# Minibinder mutants against a bacterial DUF4365 domain-containing protein

Target sequence: MNNNWSKLSHLQLGKYGEYFAKMEFTKAGFDVYTSEVDDKGIDFVIRKNDSEHYDVQVKSVRNYNYVFMRKEVFHLKENMLLALIIFEEDALPTLCLVPSLEWSIMEHKFFCDNDYKNKKSKPEWGLKLNKNNAKEFKGIYEFNKQIKTFN

Starting binder sequence: SEAEEKLLDFFRQIESAGEQFLSLVKSGKASEEEIQEKYDLFLELIAELMKYVKQLEEEAAAEEKNN

Predicted structure:
Amino acid sequence: MNNNWSKLSHLQLGKYGEYFAKMEFTKAGFDVYTSEVDDKGIDFVIRKNDSEHYDVQVKSVRNYNYVFMRKEVFHLKENMLLALIIFEEDALPTLCLVPSLEWSIMEHKFFCDNDYKNKKSKPEWGLKLNKNNAKEFKGIYEFNKQIKTFN
Amino acid sequence: SEAEEKLLDFFRQIESAGEQFLSLVKSGKASEEEIQEKYDLFLELIAELMKYVKQLEEEAAAEEKNN
């Protein structure tokens, strides 16, 4: 019974996470384009000024949990971003913005490279988000701080 | 059920608020106050939903203990 309500909430939070990310980019002055092409892993594209164009993958979590993106759709490049929305009880959601190139840094406390040696799981870029590291993670990757590094 | 109906009502309201925000900005005619109002409504509804979901989970956990 708990699983039914939790599952329903999780599916809906994914939809709201995408809305929230689009709303935050819009407030920051970006144009937001929803692709008609089903390019797996890309939820929308942002552009500010004619010279800036970024692909955005959205992930939503309730509280603090492991997050992953499959390597086949989340490529490490200058114009690929993770928009992570953290939904907490009794708090406003937190939008974090993580450049994909953060995963190119070896032995990072937040980011990991998981090839999964079992044959059932596909290779992934991992984010080890948990209660112990969440404050530090948010302090670095909070949207308003990250967006200031964009020209 | 009553819980399902309330959840569906939350879902409709949140989606509507998000769509209205994006539509107002796209129109280019809305004031900053109108845009901020929809932004705040979206977030308030999310917060209320999260509070309600937590309540449902607590009630379900209490039932499991008693059974």
């Amino acid at each position: 019974m708990n699983n039914n309500w939790s599952k329903l909430s999780h599916l809906q939070l994914g939809k709201y996470g995408e809305y929230f990310a689009k709303m935050e980019f819009t407030k920051a002055g970006f144009d937001v384009y929803t692709s008609e092409v089903d390019d797996k892993g890309i939820d929308f594209v942002i552009r500010k000024n004619d010279s800036e164009h970024y692909d955005v993958q959205v992930k939503s979590v309730r509280n603090y949990n492991y997050v992953f993106m499959r390597k086949e759709v989340f490529h490490l490049k200058e114009n690929m971003l993770l928009a992570l929305i953290i939904f907490e009880e009794d708090a406003l959601p937190t939008l974090c913005l993580v450049p994909s190139l953060e995963w190119s840094i070896m032995e990072h406390k937040f980011f990991c490279d998981n090839d999964y040696k079992n044959k059932k799981s596909k290779p992934e870029w991992g984010l080890k988000l948990n209660k112990n590291n969440a404050k530090e993670f948010k302090g670095i990757y909070e949207f308003n701080k990250q967006i200031k590094t964009f020209n | 059920s009553e819980a399902e109906e309330k959840l569906l009502d939350f879902f409709r309201q949140i989606e509507s608020a998000g769509e209205q925000f994006l539509s107002l900005v796209k129109s280019g005619k809305a004031s900053e106050e109108e845009i901020q109002e929809k932004y705040d409504l979206f977030l308030e509804l999310i917060a209320e939903l999260m509070k309600y979901v937590k309540q449902l989970e607590e009630e379900a956990a209490a039932e499991e203990k008693n059974n």

All structures and binding outcomes here come from computed interfaces, with no experiments behind them.

## Mutant 1

Problem: In the starting binder's second helix, Ile46 packs against target Phe87, while Glu64 has no stable contact. What do I46R and E64L do?

Solution: Predicted affinity falls sharply, and the binder cannot be placed reliably. Burying arginine's charge is the likely cause, though neither mutation is tested alone. The start remains the running best.

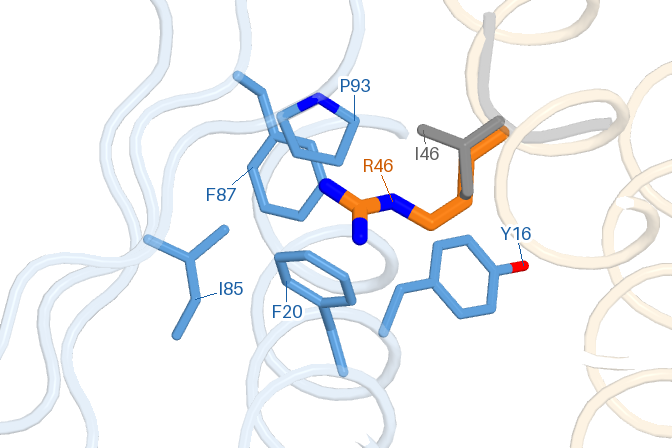
I46R overlaid on the earlier pose near target Tyr16, Phe20, Phe87 and Pro93, with the old side chain gray, the new orange and target residues blue. Throughout, dashed lines are the polar contacts of just the one model drawn; the text goes by what most predictions agree on, which may be fewer bonds.

## Mutant 2

Problem: Glu4, in the binder's first helix, grazes target Trp5. How does E4M fare?

Solution: Predicted binding is essentially unchanged, so the mutation is dropped. Methionine does settle against Trp5, but this contact apparently adds little.

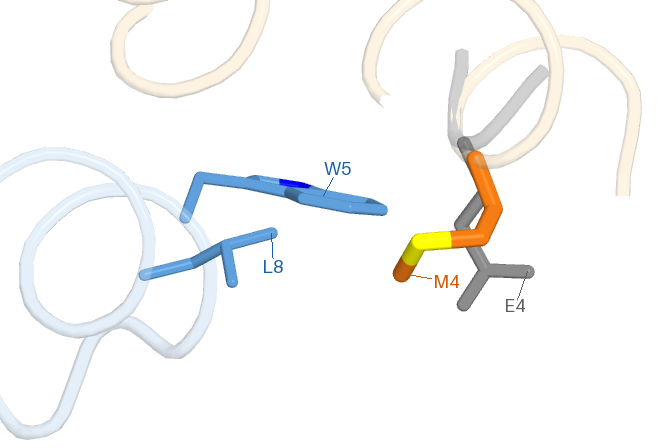
E4M beside target Trp5 and Leu8.

## Mutant 3

Problem: Binder Phe11, in the first helix, contacts target Leu8, Gln12 and Tyr16. Val53, in the second, brushes target Ser9 and Arg62. What follows from F11Y with V53I?

Solution: Predicted affinity rises, and this mutant becomes the running best. Tyr11 meets target Gln12, Lys15 and Tyr16, with a backbone hydrogen bond to Tyr16. Ile53 rests against target Ser9, and binder Ile46 gains target Pro93. Closer packing may explain the gain, but this pair cannot show which mutation matters.

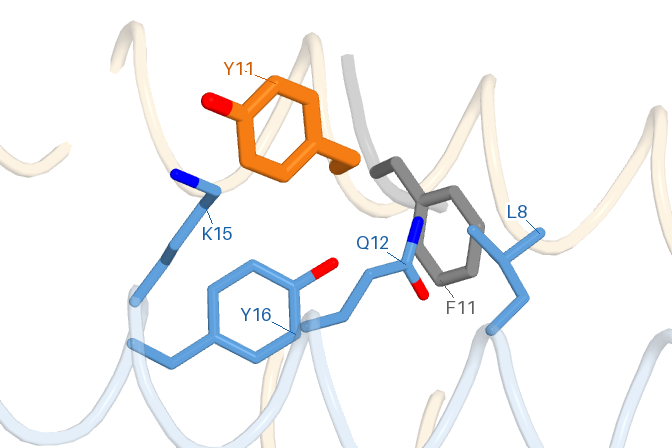
F11Y among target Leu8, Gln12, Lys15 and Tyr16.

## Mutant 4

Problem: In the first helix, binder Glu19 hydrogen-bonds to target Tyr19, and binder Leu22 lies against target Tyr19, Lys22 and Met23. What happens with E19D and L22V?

Solution: The mutant is expected to be a weaker binder. Both shorter side chains scarcely reach the target, and binder Phe21 loses target Thr26. A new hydrogen bond from binder Glu15 to Tyr19 apparently cannot compensate.

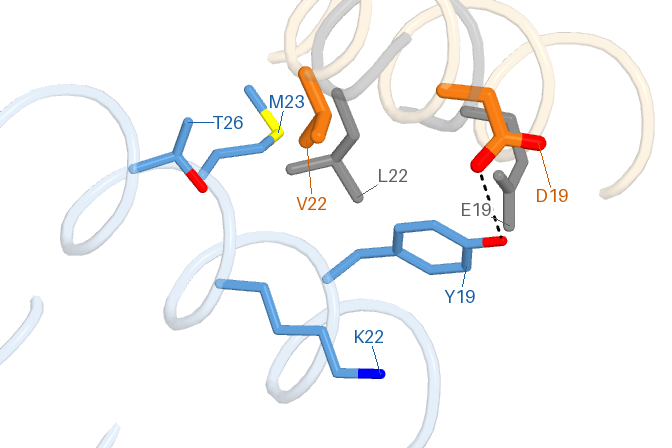
L22V and E19D facing target Tyr19, Lys22, Met23 and Thr26.

## Mutant 5

Problem: Binder Leu7, in the first helix, touches target Trp5 and Leu8 and shares a backbone hydrogen bond with target Gln12. Does L7I matter?

Solution: Predicted binding is reduced. Of those partners, isoleucine keeps only Trp5. Binder Ile46 also loses target Tyr16 and Pro93, although binder Glu15 gains a salt bridge to target Lys15. Branching nearer the backbone probably fits this spot less well.

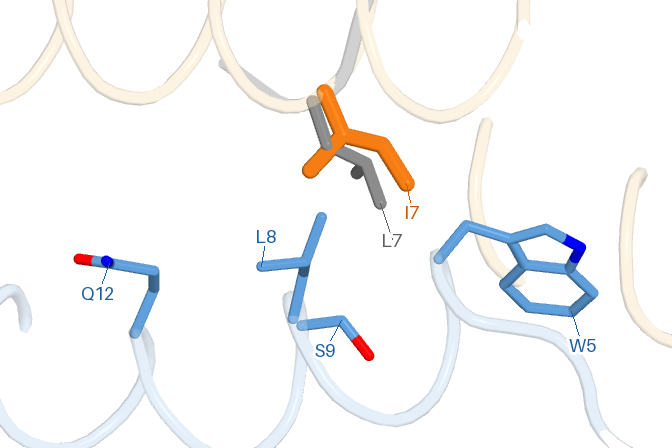
L7I near target Trp5, Leu8, Ser9 and Gln12.

## Mutant 6

Problem: Near the binder's N-terminus, Ala3 rests on target Trp5. What does A3G do?

Solution: Predicted affinity is lower. Glycine holds no lasting contact, presumably for want of the methyl group, and it may also loosen the helix.

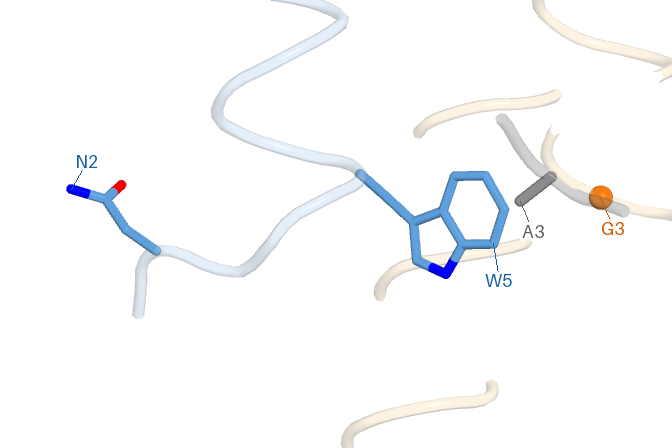
A3G beside target Asn2 and Trp5.

## Mutant 7

Problem: In the running best's first helix, Glu4 contacts target Trp5, and Phe21 contacts target Met23 and Thr26. How do E4M and F21H fare together?

Solution: Predicted binding is greatly reduced, and no dependable pose emerges. E4M was neutral in the starting design, so suspicion falls on F21H, which puts a smaller, polar ring against the target's methionine.

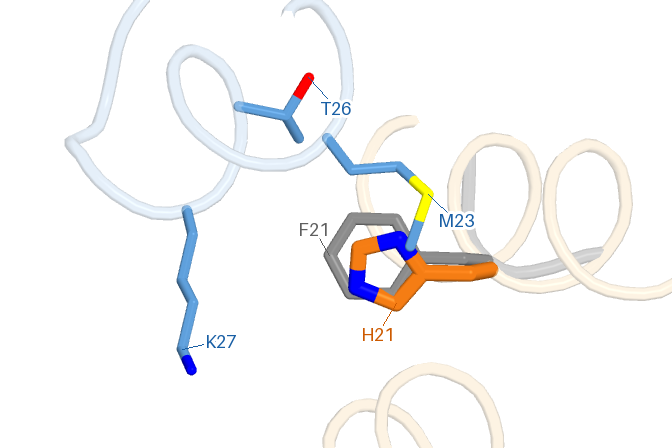
F21H overlaid on the earlier pose near target Met23, Thr26 and Lys27.

## Mutant 8

Problem: Binder Ile14, in the first helix, touches target Tyr16. Tyr39, in the second, lies against target Phe20, Glu24 and Lys27, hydrogen-bonding to Glu24. What is the effect of I14Q with Y39K?

Solution: This is expected to be a much weaker binder, and its placement is uncertain. Both mutations trade hydrophobic surface for flexible polar side chains, so either could be responsible.

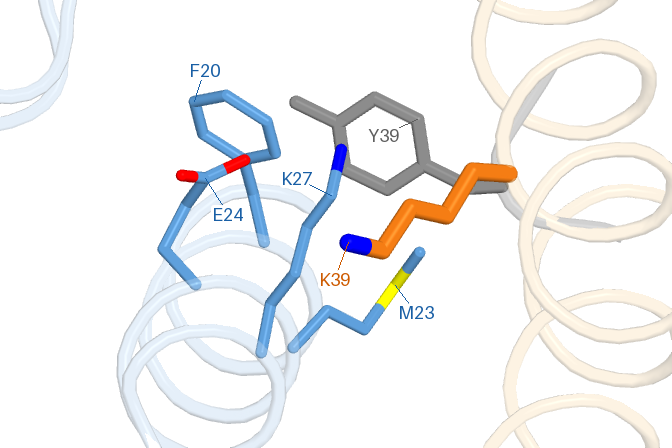
Y39K overlaid on the earlier pose near target Phe20, Met23, Glu24 and Lys27.

## Mutant 9

Problem: Binder Leu8, in the first helix, touches the target's own Leu8, while binder Tyr39 spans target Phe20, Glu24 and Lys27. What about L8N with Y39H?

Solution: Predicted affinity falls steeply, despite added contacts elsewhere. Asn8 only grazes its partner. His39 keeps the hydrogen bond to Glu24 and touches target Met23, but loses Phe20 and Lys27. Lost packing at either position could explain the drop.

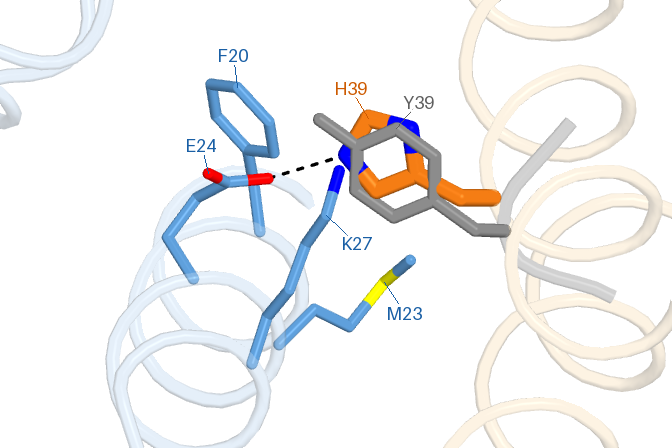
Y39H among target Phe20, Met23, Glu24 and Lys27.

## Mutant 10

Problem: Binder Tyr39 hydrogen-bonds to target Glu24. One turn along, Leu43 nestles against target Phe20, Leu92 and Pro93. What do Y39L and L43M do?

Solution: Predicted affinity is far lower. Met43 keeps the same partners, whereas Leu39 touches target Phe20, Met23 and Lys27 without bonding to Glu24. Losing tyrosine's ring and hydroxyl seems the likelier cause, though L43M may contribute.

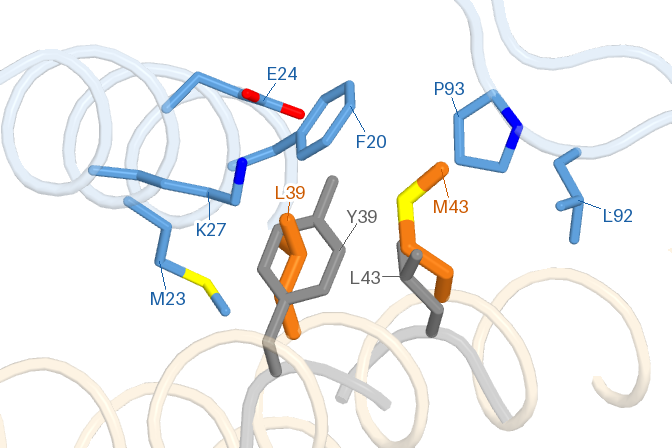
Y39L and L43M with target Phe20, Glu24, Lys27, Leu92 and Pro93.

## Mutant 11

Problem: Binder Leu43 contacts target Phe20, Leu92 and Pro93. What happens with L43K alone?

Solution: The mutation is expected to reduce affinity severely. Lysine retains Phe20 and Leu92 but loses Pro93, and its charge probably suits this nonpolar patch poorly.

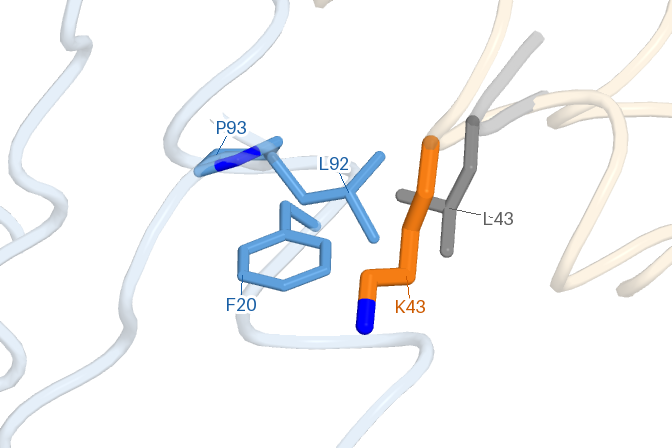
L43K beside target Phe20, Leu92 and Pro93.

## Mutant 12

Problem: Binder Tyr11 meets target Gln12, Lys15 and Tyr16. What does the reversal Y11F do?

Solution: Predicted binding is about the same, and the running best keeps Tyr11. Phenylalanine makes the same contacts, including the backbone hydrogen bond to Tyr16. The hydroxyl thus looks dispensable, suggesting that V53I supplies the gain in mutant 3.

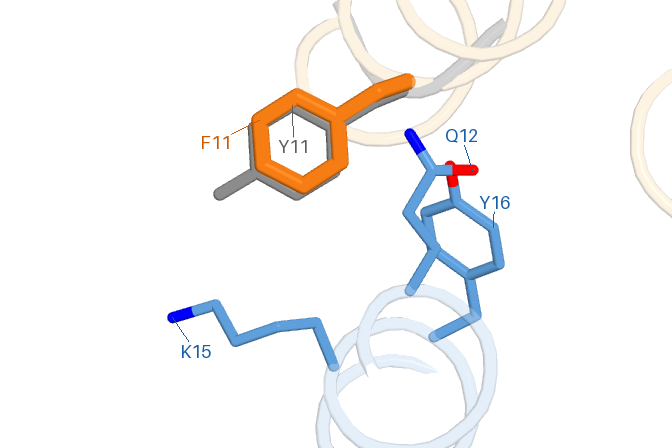
Y11F near target Gln12, Lys15 and Tyr16.

## Mutant 13

Problem: Binder Leu7 sits against target Trp5 and Leu8, with a backbone hydrogen bond to target Gln12. How does L7G fare?

Solution: Predicted affinity falls. Glycine keeps only a faint touch on Trp5, which gains binder Tyr52 but loses binder Glu57. Together with L7I, this suggests that leucine's size and shape both count.

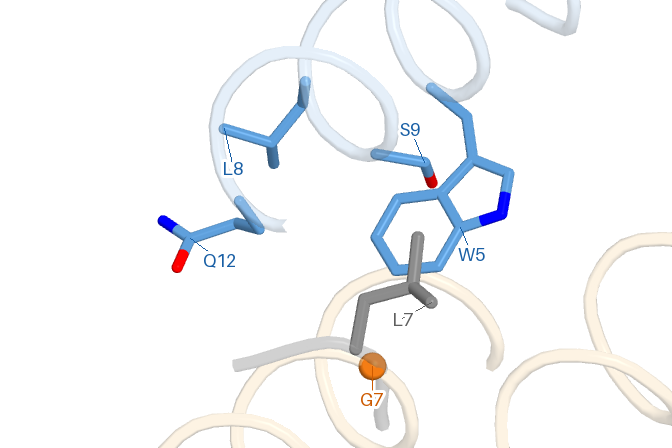
L7G near target Trp5, Leu8, Ser9 and Gln12.

## Mutant 14

Problem: L43Y puts a ring where the binder's leucine meets target Phe20, Leu92 and Pro93. What is the result?

Solution: Predicted binding is reduced. Tyrosine keeps Phe20 and Leu92 and adds a hydrogen bond to target Glu24, but gives up Pro93. The new bond apparently does not repay a poorer fit.

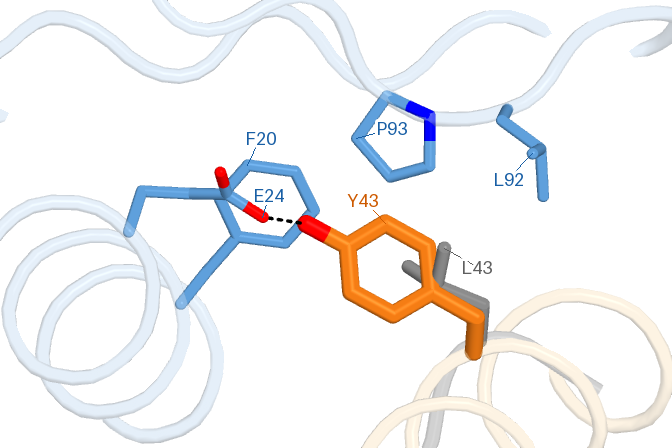
L43Y among target Phe20, Glu24, Leu92 and Pro93.

## Mutant 15

Problem: Binder Val25, late in the first helix, touches target Thr26. Leu56, in the second, touches target Trp5. What do V25A and L56V do?

Solution: The pair is expected to enhance affinity, and both join the running best. Ala25 only skims Thr26, while Val56 contacts target Met1 and Trp5. Binder Glu4 and Leu7 gain target Leu8 and Ser9, respectively. Smaller side chains may let the target's N-terminal region settle closer, but neither mutation can be credited alone.

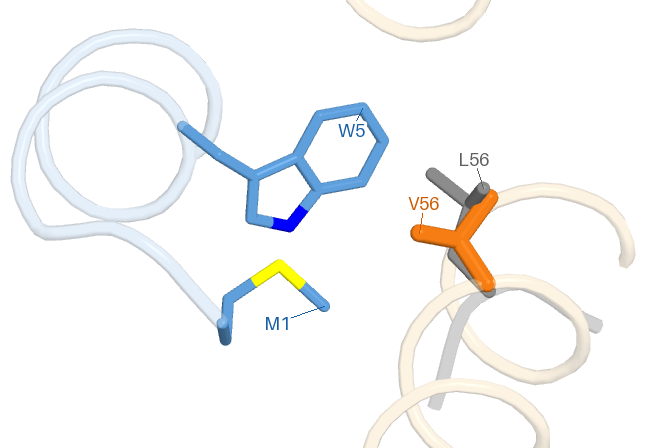
L56V beside target Met1 and Trp5.

## Mutant 16

Problem: Binder Leu49, midway along the second helix, leans on target Tyr16. What follows from L49F?

Solution: Predicted affinity is higher, making this the running best. Phe49 reaches target Leu13 as well as Tyr16. Binder Tyr52 gains a hydrogen bond to target Trp5, and binder Ile53 meets target Arg62, while some other contacts lapse. The larger ring plausibly fills space that leucine leaves open.

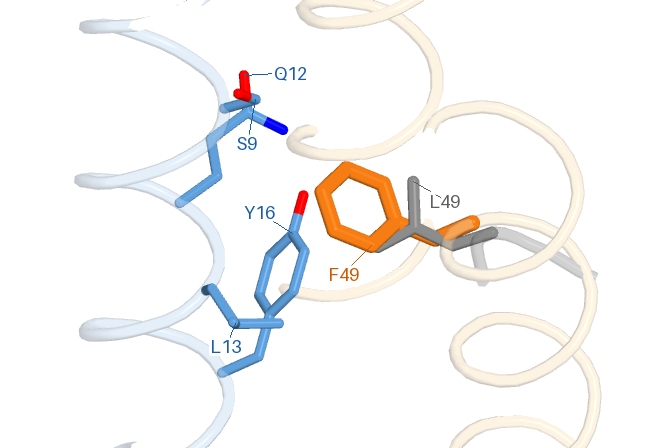
L49F among target Ser9, Gln12, Leu13 and Tyr16.

## Mutant 17

Problem: In the running best, Leu43 still contacts target Phe20, Leu92 and Pro93. How does L43R fare?

Solution: The mutant is expected to be a weaker binder. Like lysine and tyrosine, arginine keeps Phe20 and Leu92 but misses Pro93. Binder Tyr52 also loses target Trp5. The patch seems to prefer a compact, nonpolar side chain.

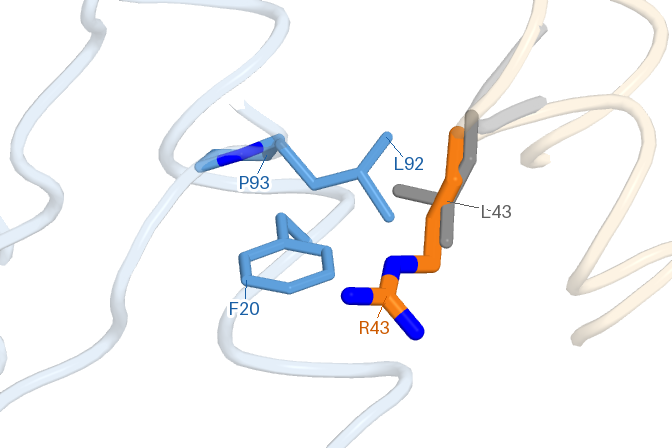
L43R beside target Phe20, Leu92 and Pro93.

## Mutant 18

Problem: Binder Gly18, in the first helix, lightly brushes target Tyr19 and Met23. What does G18Y do?

Solution: Predicted binding is roughly unchanged, so Gly18 stays. The new ring packs against target Tyr19, Lys22 and Met23, but binder Glu19 and Leu22 lose their hold on Tyr19. The gains and losses probably cancel.

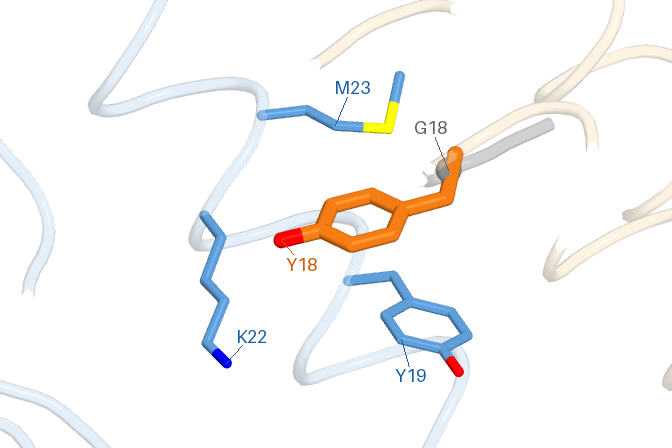
G18Y facing target Tyr19, Lys22 and Met23.

## What this target wants from a binder

The best design overall carries F11Y, V25A, L49F, V53I and L56V. Its interface is modelled with confidence, and its predicted affinity is far higher than the start's.

Final binder sequence: SEAEEKLLDFYRQIESAGEQFLSLAKSGKASEEEIQEKYDLFLELIAEFMKYIKQVEEEAAAEEKNN

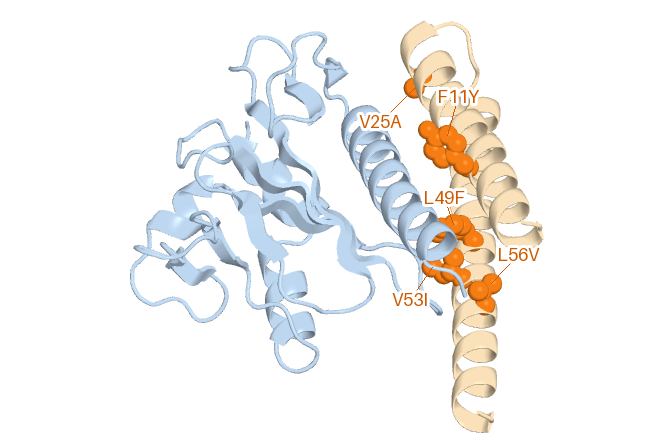
The final complex, with the target pale blue, the binder pale orange and side chains that differ from the start as orange spheres.

The predictions favor closely fitted hydrophobic side chains on both binder helices. On the first, these are leucine at 7 against target Trp5 and Leu8, either phenylalanine or tyrosine at 11 beside target Tyr16, and alanine over glycine at 3. Binder Ile14, Glu19, Phe21 and Leu22 also appear worth keeping, though each is changed only in a pair.

On the second helix, the predictions favor leucine at 43 against target Phe20, Leu92 and Pro93, and phenylalanine at 49 against target Leu13 and Tyr16. Less directly, they support isoleucine at 53 and tyrosine at 39, which combines ring packing with a hydrogen bond to target Glu24.

They disfavor charge or a bulky ring at binder position 43, glycine or isoleucine at 7, and probably charge at 46. Extra contacts alone, as at 4 and 18, need not improve predicted binding.